# Tuning a nanobody against a Streptosporangium carrier domain

The target is a carrier domain-containing protein from Streptosporangium.

Target sequence: MTEPLAIGIAGMISTACEGRLTPEEILGSDISLSALGVTSLAVLRLIDAVEERFDVLLDLGGSAAYLDSFPLLVGHVDATLASRVVVVEIARSR

Starting nanobody, numbered sequentially along the chain: QVQLQESGGGLVQAGSSLRLACAATGSDGIIFGMGWYRQAPGKQRGMVAIIKSSGGTKYADSVKGRFTISRDNAKNTVYLQMNSLKPEDTATYYCHARAMLIGGLSFDFNTYWGQGTQVTVSS

This is the structural model for those sequences.
């Protein structure tokens, strides 16, 4: 389930914004992160935090529009974790 | 646009060392991450090492303890020191950069790849 992941990511966004948005404000909002006032610099901090916390690499080579949508960001991280688990298991067994 | 120029590849014997360098140039963004990927024939391109602007590093398990990534921020250049090379390290090595683009919409990010440099390790 993505609920604990969503809470964790909302906390990371709040930290990346230096507390200007609370996790509750992020979880309860239907508007984009840029519309909430999340800056590109905060998103750089967020990318670093997510990649470090979950030991993943976010896809920045295609459209980065998912970074502007909290639910799409959560979904992208969730999908990346599922894919990383499979890939890491195969790589380690070889 | 960001351009990546790799150097330092070659043919070496097992147990040898090589140092790869990748210089990033361009006026269109802030580079906040650089690294190295590699691809051997018949395999998928895989991460070797990355270094973030924060200084944090990440390595593939197969190279931990043998390879070291470092960055000269003043030159926007990343280095990969490759020690104790094995035939299994034979691959084309690609520099990779992550950038935030200036003048775009909010959250305007992209990634860039070098042309690749061949590393061949003979037994």

Nothing here was measured: every structure and every effect on binding is a computed prediction.

## 1. F32I, K52I, T111K

Would you expect F32I, K52I and T111K to help this binder engage the target? No, they should hinder it severely, and the starting sequence remains the working design.

The mutant has no reliable pose. Originally, binder Phe32 rests on target Leu44 and Leu60, while binder Lys52 forms salt bridges with target Asp48 and Glu51, which isoleucine cannot do. T111K also adds charge where threonine meets target Leu60 and Gly61.

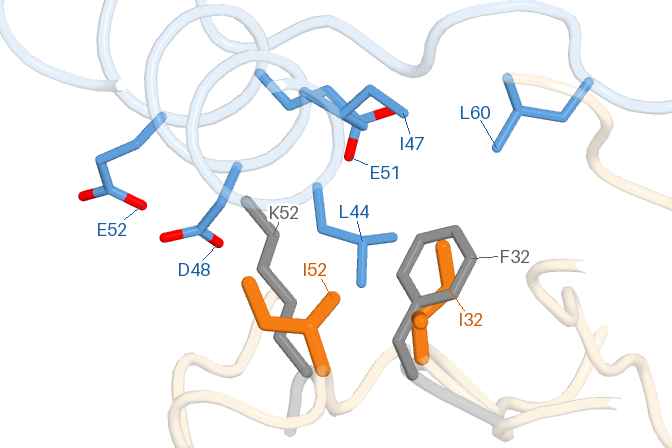
F32I and K52I overlaid on the earlier pose near target Leu44, Asp48, Glu51 and Leu60, with old side chains gray, new ones orange and target residues blue. Here and below, any dashes link polar atoms that lie close in one sampled model; only those that persist from model to model count as bonds in the text.

## 2. F32Y, F107V, T111S

Does the mutant with F32Y, F107V and T111S lose affinity? Yes, a large loss is predicted, so it is dropped.

No credible complex emerges. Binder Phe107 in CDR3 covers a broad target patch including Val38, Ser40, Val43 and Leu67, probably too much for valine to span. The hydroxyl added at 32 and the methyl removed at 111 may also contribute.

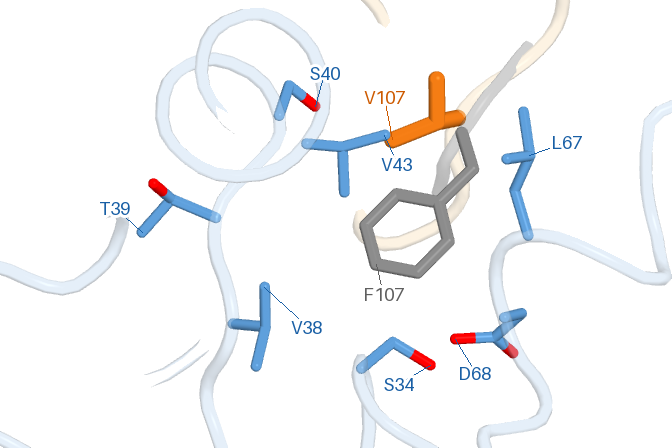
F107V beside target Val38, Ser40, Val43 and Leu67.

## 3. R98K, M100P, F109G

A quick check on R98K, M100P and F109G: gain, loss or wash? A heavy predicted loss, and none is kept.

The mutant cannot be placed confidently. Binder Arg98 normally pairs with target Glu51 and hydrogen-bonds to the Leu58 backbone, a double role lysine may struggle with. Glycine removes the ring lying against target Val43, Ile47 and Leu67, and proline could distort CDR3.

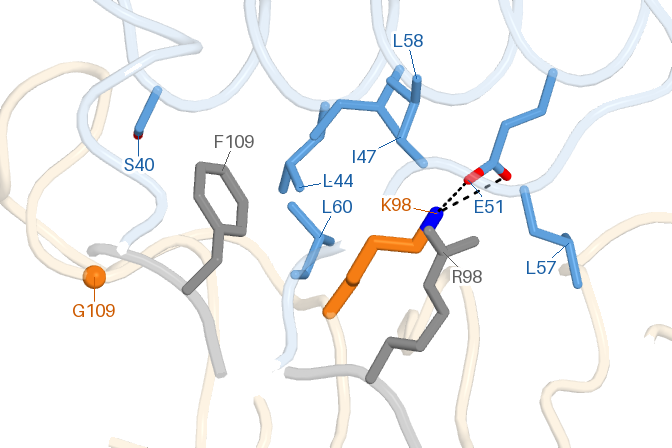
R98K and F109G near target Ile47, Glu51 and Leu58.

## 4. F32Y, K52R, F109Y

Should F32Y, K52R and F109Y help engagement? No, they are expected to hinder it greatly, and the working design stands.

These changes look conservative, yet leave no dependable pose. Each tyrosine brings a hydroxyl to a largely nonpolar target surface, and arginine keeps the charge of binder Lys52 but alters its shape. Any of them could be responsible.

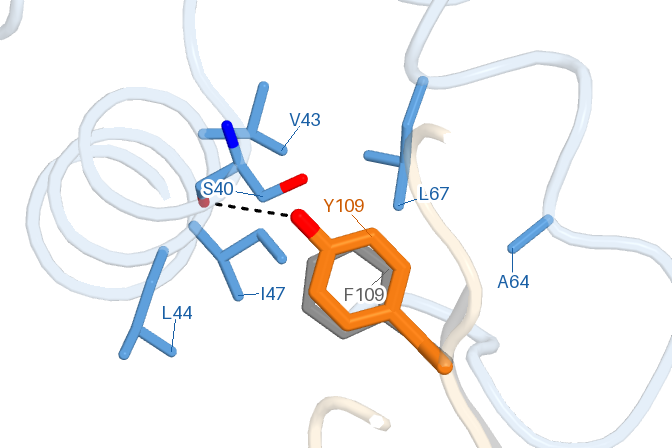
F109Y among target Val43, Ile47, Ala64 and Leu67.

## 5. R98K, F109Y, N110V

Is affinity lost with R98K, F109Y and N110V? Yes, sharply, according to the prediction, so the mutant is set aside.

Again the pose is uncertain. Binder Asn110 only grazes target Leu60 and Gly61, so suspicion falls more on the changes to the well-engaged Arg98 and Phe109.

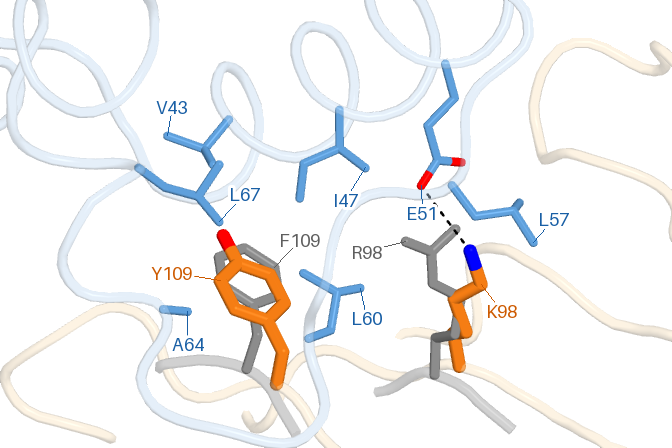
F109Y and R98K near target Val43, Ile47, Glu51 and Leu67.

## 6. T57I, M100V, N110S

Are T57I, M100V and N110S a gain, a loss or a wash? A predicted gain, and this mutant becomes the working design.

Binder Met100 lay against target Ser40 and Leu44, whereas valine only brushes Ser40. Binder Ser110 stays marginal, and position 57 has no steady contact before or after. However, the unchanged binder Ser54 gains a hydrogen bond to target Asp48, so the benefit may be indirect.

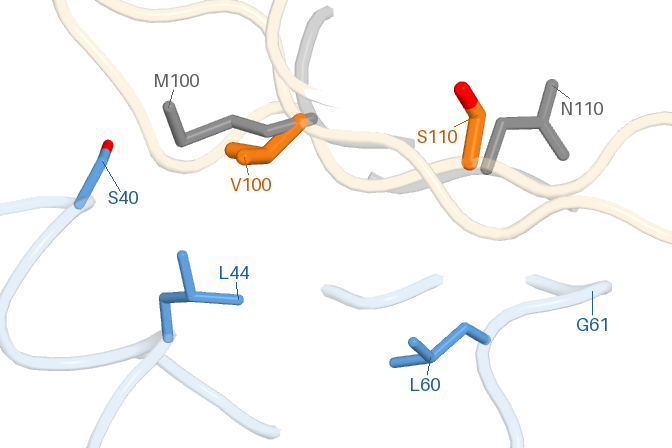
M100V and N110S near target Ser40, Leu44, Leu60 and Gly61.

## 7. I102Y, T111L

Would you expect I102Y and T111L to help? No, they should weaken engagement substantially, and both are discarded.

Binder Tyr102 loses isoleucine's contact with target Leu41, while binder Leu111 still meets target Leu60 and Gly61. Despite some new packing elsewhere, binder Arg98 loses its backbone hydrogen bond and Phe107 leaves target Val38 and Thr39. The added bulk may shift CDR3.

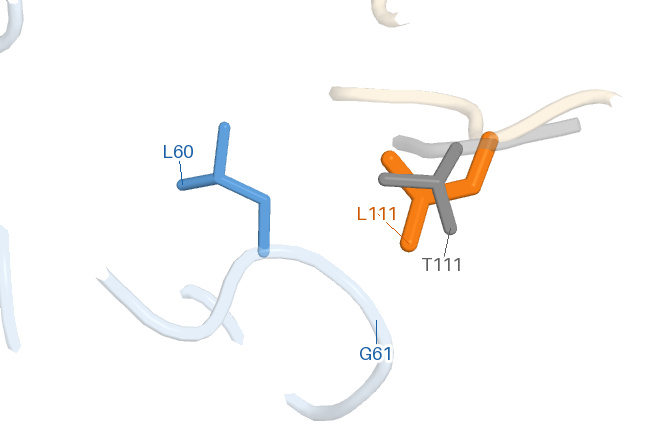
T111L beside target Leu60 and Gly61.

## 8. F107N, F109I

Do F107N and F109I cost affinity? Yes, a loss is predicted, so both phenylalanines stay.

Binder Asn107 makes no lasting contact, and Ile109 only skims target Val43, Ile47, Leu60 and Leu67. Smaller side chains apparently cannot cover this hydrophobic surface as the rings do.

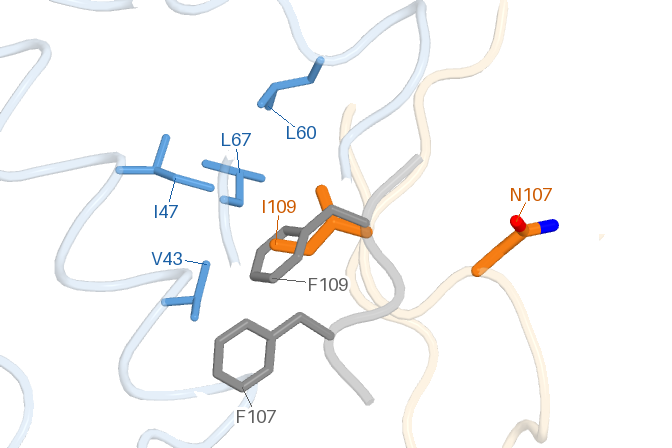
F107N and F109I near target Val43, Ile47, Leu60 and Leu67, with the old binder overlaid on the new pose.

## 9. I102V, S110A, T111A

What about I102V, S110A and T111A: gain, loss or wash? A modelled loss, leaving the working design unchanged.

Binder Val102 no longer reaches target Leu41, and position 110 stays peripheral. Binder Ala111 gains a backbone hydrogen bond with target Leu60 but gives up Gly61. The new bond seemingly does not repay the lost packing.

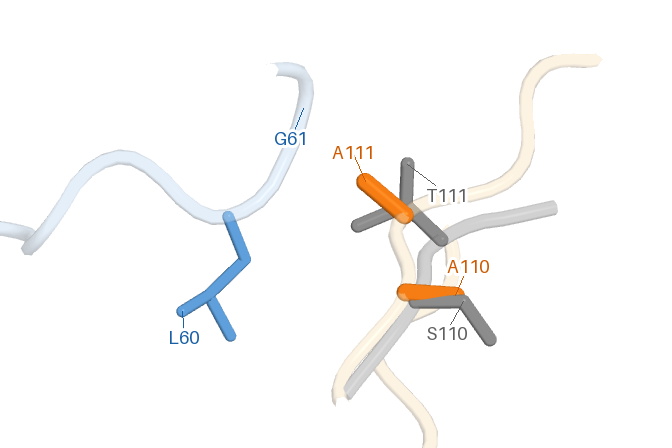
T111A and S110A beside target Leu60 and Gly61.

## 10. F107I, T111V

Are F107I and T111V likely to help the binder engage? No, they should hinder it, and neither is retained.

Binder Val111 preserves threonine's contacts, and Val100 picks up target Leu44. Binder Ile107, though, keeps only target Ser40 and Val43 from the ring's wide footprint, suggesting that hydrophobicity without reach is insufficient.

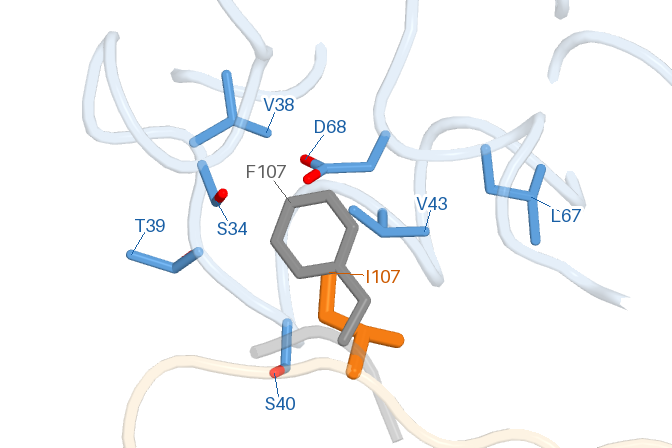
F107I near target Ser34, Ser40, Val43 and Leu67.

## 11. L101N, S106E

Does the mutant with L101N and S106E lose affinity? No, it is predicted to gain, and it becomes the working design.

Binder Asn101 brushes target Ser40, as leucine did. Binder Glu106 trades serine's faint touch on Ser40 for packing against target Ser34. That contact may outweigh repulsion from nearby target Asp68, though neither change is tested alone.

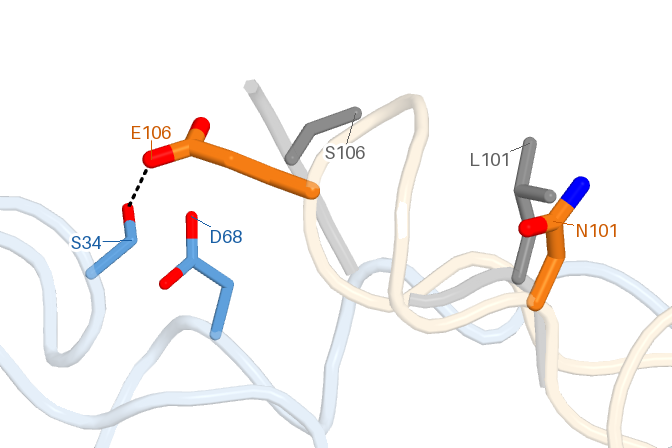
S106E and L101N with target Ser34 and Asp68.

## 12. I50N, Y59F, F107L

Gain, loss or wash for I50N, Y59F and F107L? A large predicted loss, so none carries forward.

No trustworthy pose is found. Binder Ile50 in CDR2 sits against target Leu57, a poor partner for polar asparagine, and leucine lacks the broad face of Phe107. Binder Tyr59 has no steady target contact to lose.

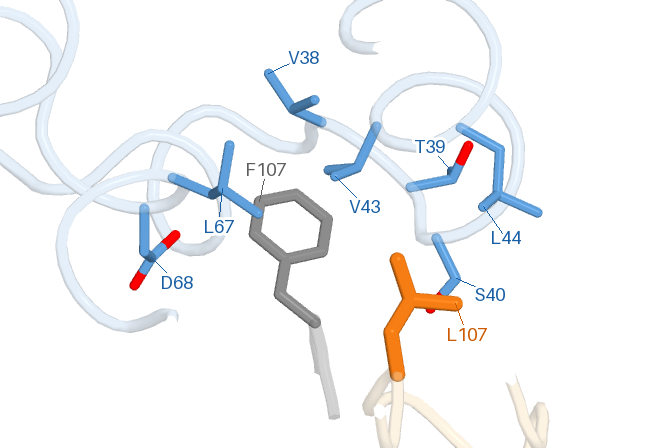
F107L near target Val38, Ser40, Val43 and Leu67.

## 13. R98F, D108E, T111H

Would you expect R98F, D108E and T111H to aid engagement? No, they should impair it badly, and the working design is unchanged.

The binder's placement becomes unreliable. Phenylalanine cannot reproduce arginine's salt bridge to target Glu51 or its hydrogen bond to Leu58, and histidine may crowd target Leu60 and Gly61. Binder Asp108 has only a glancing contact to begin with.

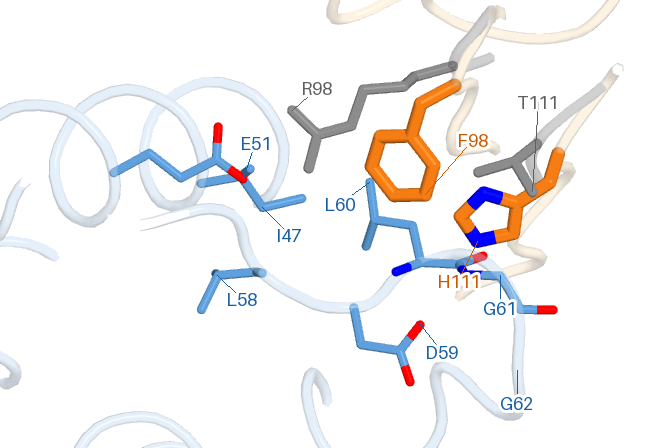
R98F and T111H overlaid on the earlier pose near target Glu51, Leu58, Leu60 and Gly61.

## 14. V100T, F107H

Does affinity fall with V100T and F107H? Yes, it is computed to fall, and the mutant is dropped.

Binder His107 hydrogen-bonds to target Ser40 and Asp68 and still meets Val43, but loses others, including Val38 and Leu67. Binder Thr100 has no stable contact, and Phe109 slips off target Leu44. Polar bonds appear a poor trade for broad nonpolar coverage here.

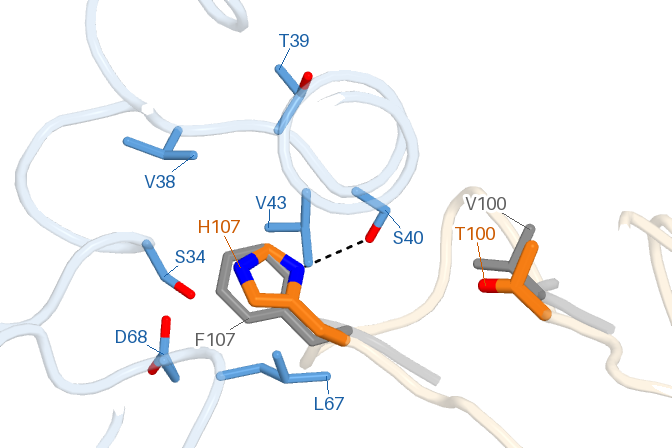
F107H and V100T with target Ser40, Val43, Leu67 and Asp68.

## 15. D28S, G33A, I102L

A quick check on D28S, G33A and I102L: gain, loss or wash? A predicted gain, making this the working design.

Binder Leu102 settles against target Ser40, where isoleucine was only grazing Ser40 and Leu41. Neither CDR1 position, 28 or 33, steadily touches the target before or after. Alanine might stiffen that loop, but the contacts cannot apportion the credit.

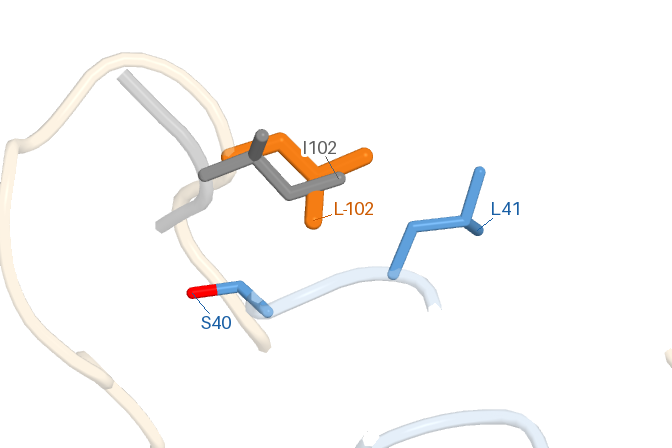
I102L beside target Ser40 and Leu41.

## 16. S54T, T111A

Should S54T and T111A help this binder engage? No, they are expected to hinder it, so both are rejected.

Binder Thr54 loses serine's hydrogen bond to target Asp48, and Ala111 again swaps Gly61 packing for a backbone bond with target Leu60. Binder Phe109 gains Leu60, but Lys58 loses its hydrogen bond to the target's Asp55 backbone. The weakened CDR2 bonding plausibly contributes.

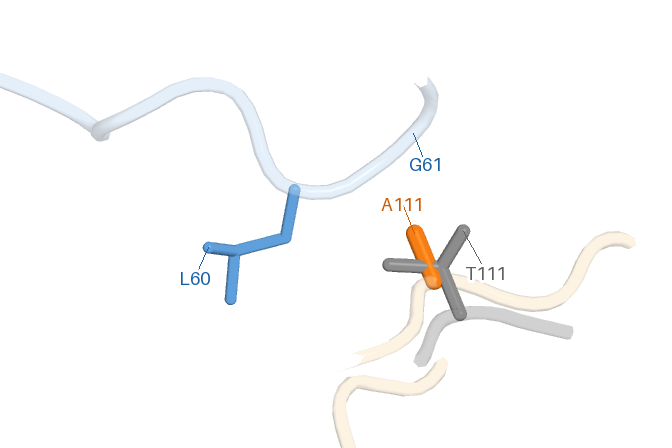
T111A beside target Leu60 and Gly61.

## 17. I50L, K58S, N101D

Does the mutant with I50L, K58S and N101D lose affinity? Yes, a loss is predicted, and it is not adopted.

Binder Leu50 still meets target Leu57, and Asp101 loses only a faint contact. Binder Ser58, however, forfeits lysine's salt bridge and backbone hydrogen bond with target Asp55, plus its packing on Leu57. That probably outweighs the contacts binder Phe107 gains with target Leu33 and Ser40.

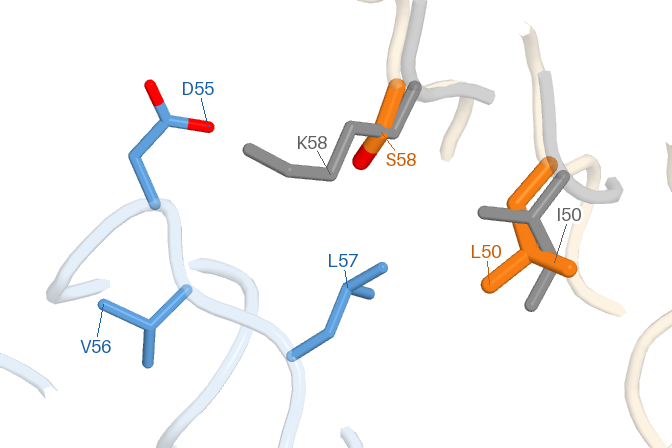
K58S and I50L near target Asp55, Val56 and Leu57.

## What this target wants

The best design is mutant 15, carrying D28S, G33A, T57I, M100V, L101N, I102L, S106E and N110S. It is predicted to bind far better than the start, with moderate confidence in its interface.

Final sequence: QVQLQESGGGLVQAGSSLRLACAATGSSGIIFAMGWYRQAPGKQRGMVAIIKSSGGIKYADSVKGRFTISRDNAKNTVYLQMNSLKPEDTATYYCHARAVNLGGLEFDFSTYWGQGTQVTVSS

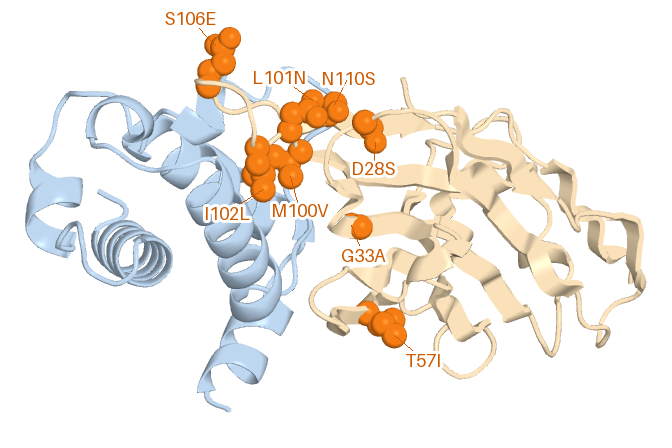
The final complex, with the target pale blue, the binder pale orange and changed side chains as orange spheres.

The predictions favor phenylalanine at binder 107 and 109, covering the surface around target Val43, Ile47 and Leu67, and at binder 32, against target Leu44 and Leu60. They also favor nonpolar Met47 and Ile50 against target Leu57, and compact Thr111 beside target Leu60 and Gly61.

The target's acidic residues call for positive partners: binder Lys52 for Asp48 and Glu51, Lys58 for Asp55, and Arg98 for Glu51. Binder Ser54 adds a hydrogen bond to Asp48.

Avoid shrinking the aromatic rings or making them polar, removing those positive charges, or adding bulk at 111. Even mutants with lysine and arginine swapped fare poorly. Because changes always come in groups, each preference is an inference, but the predicted gains all leave these anchors intact and adjust the residues around them.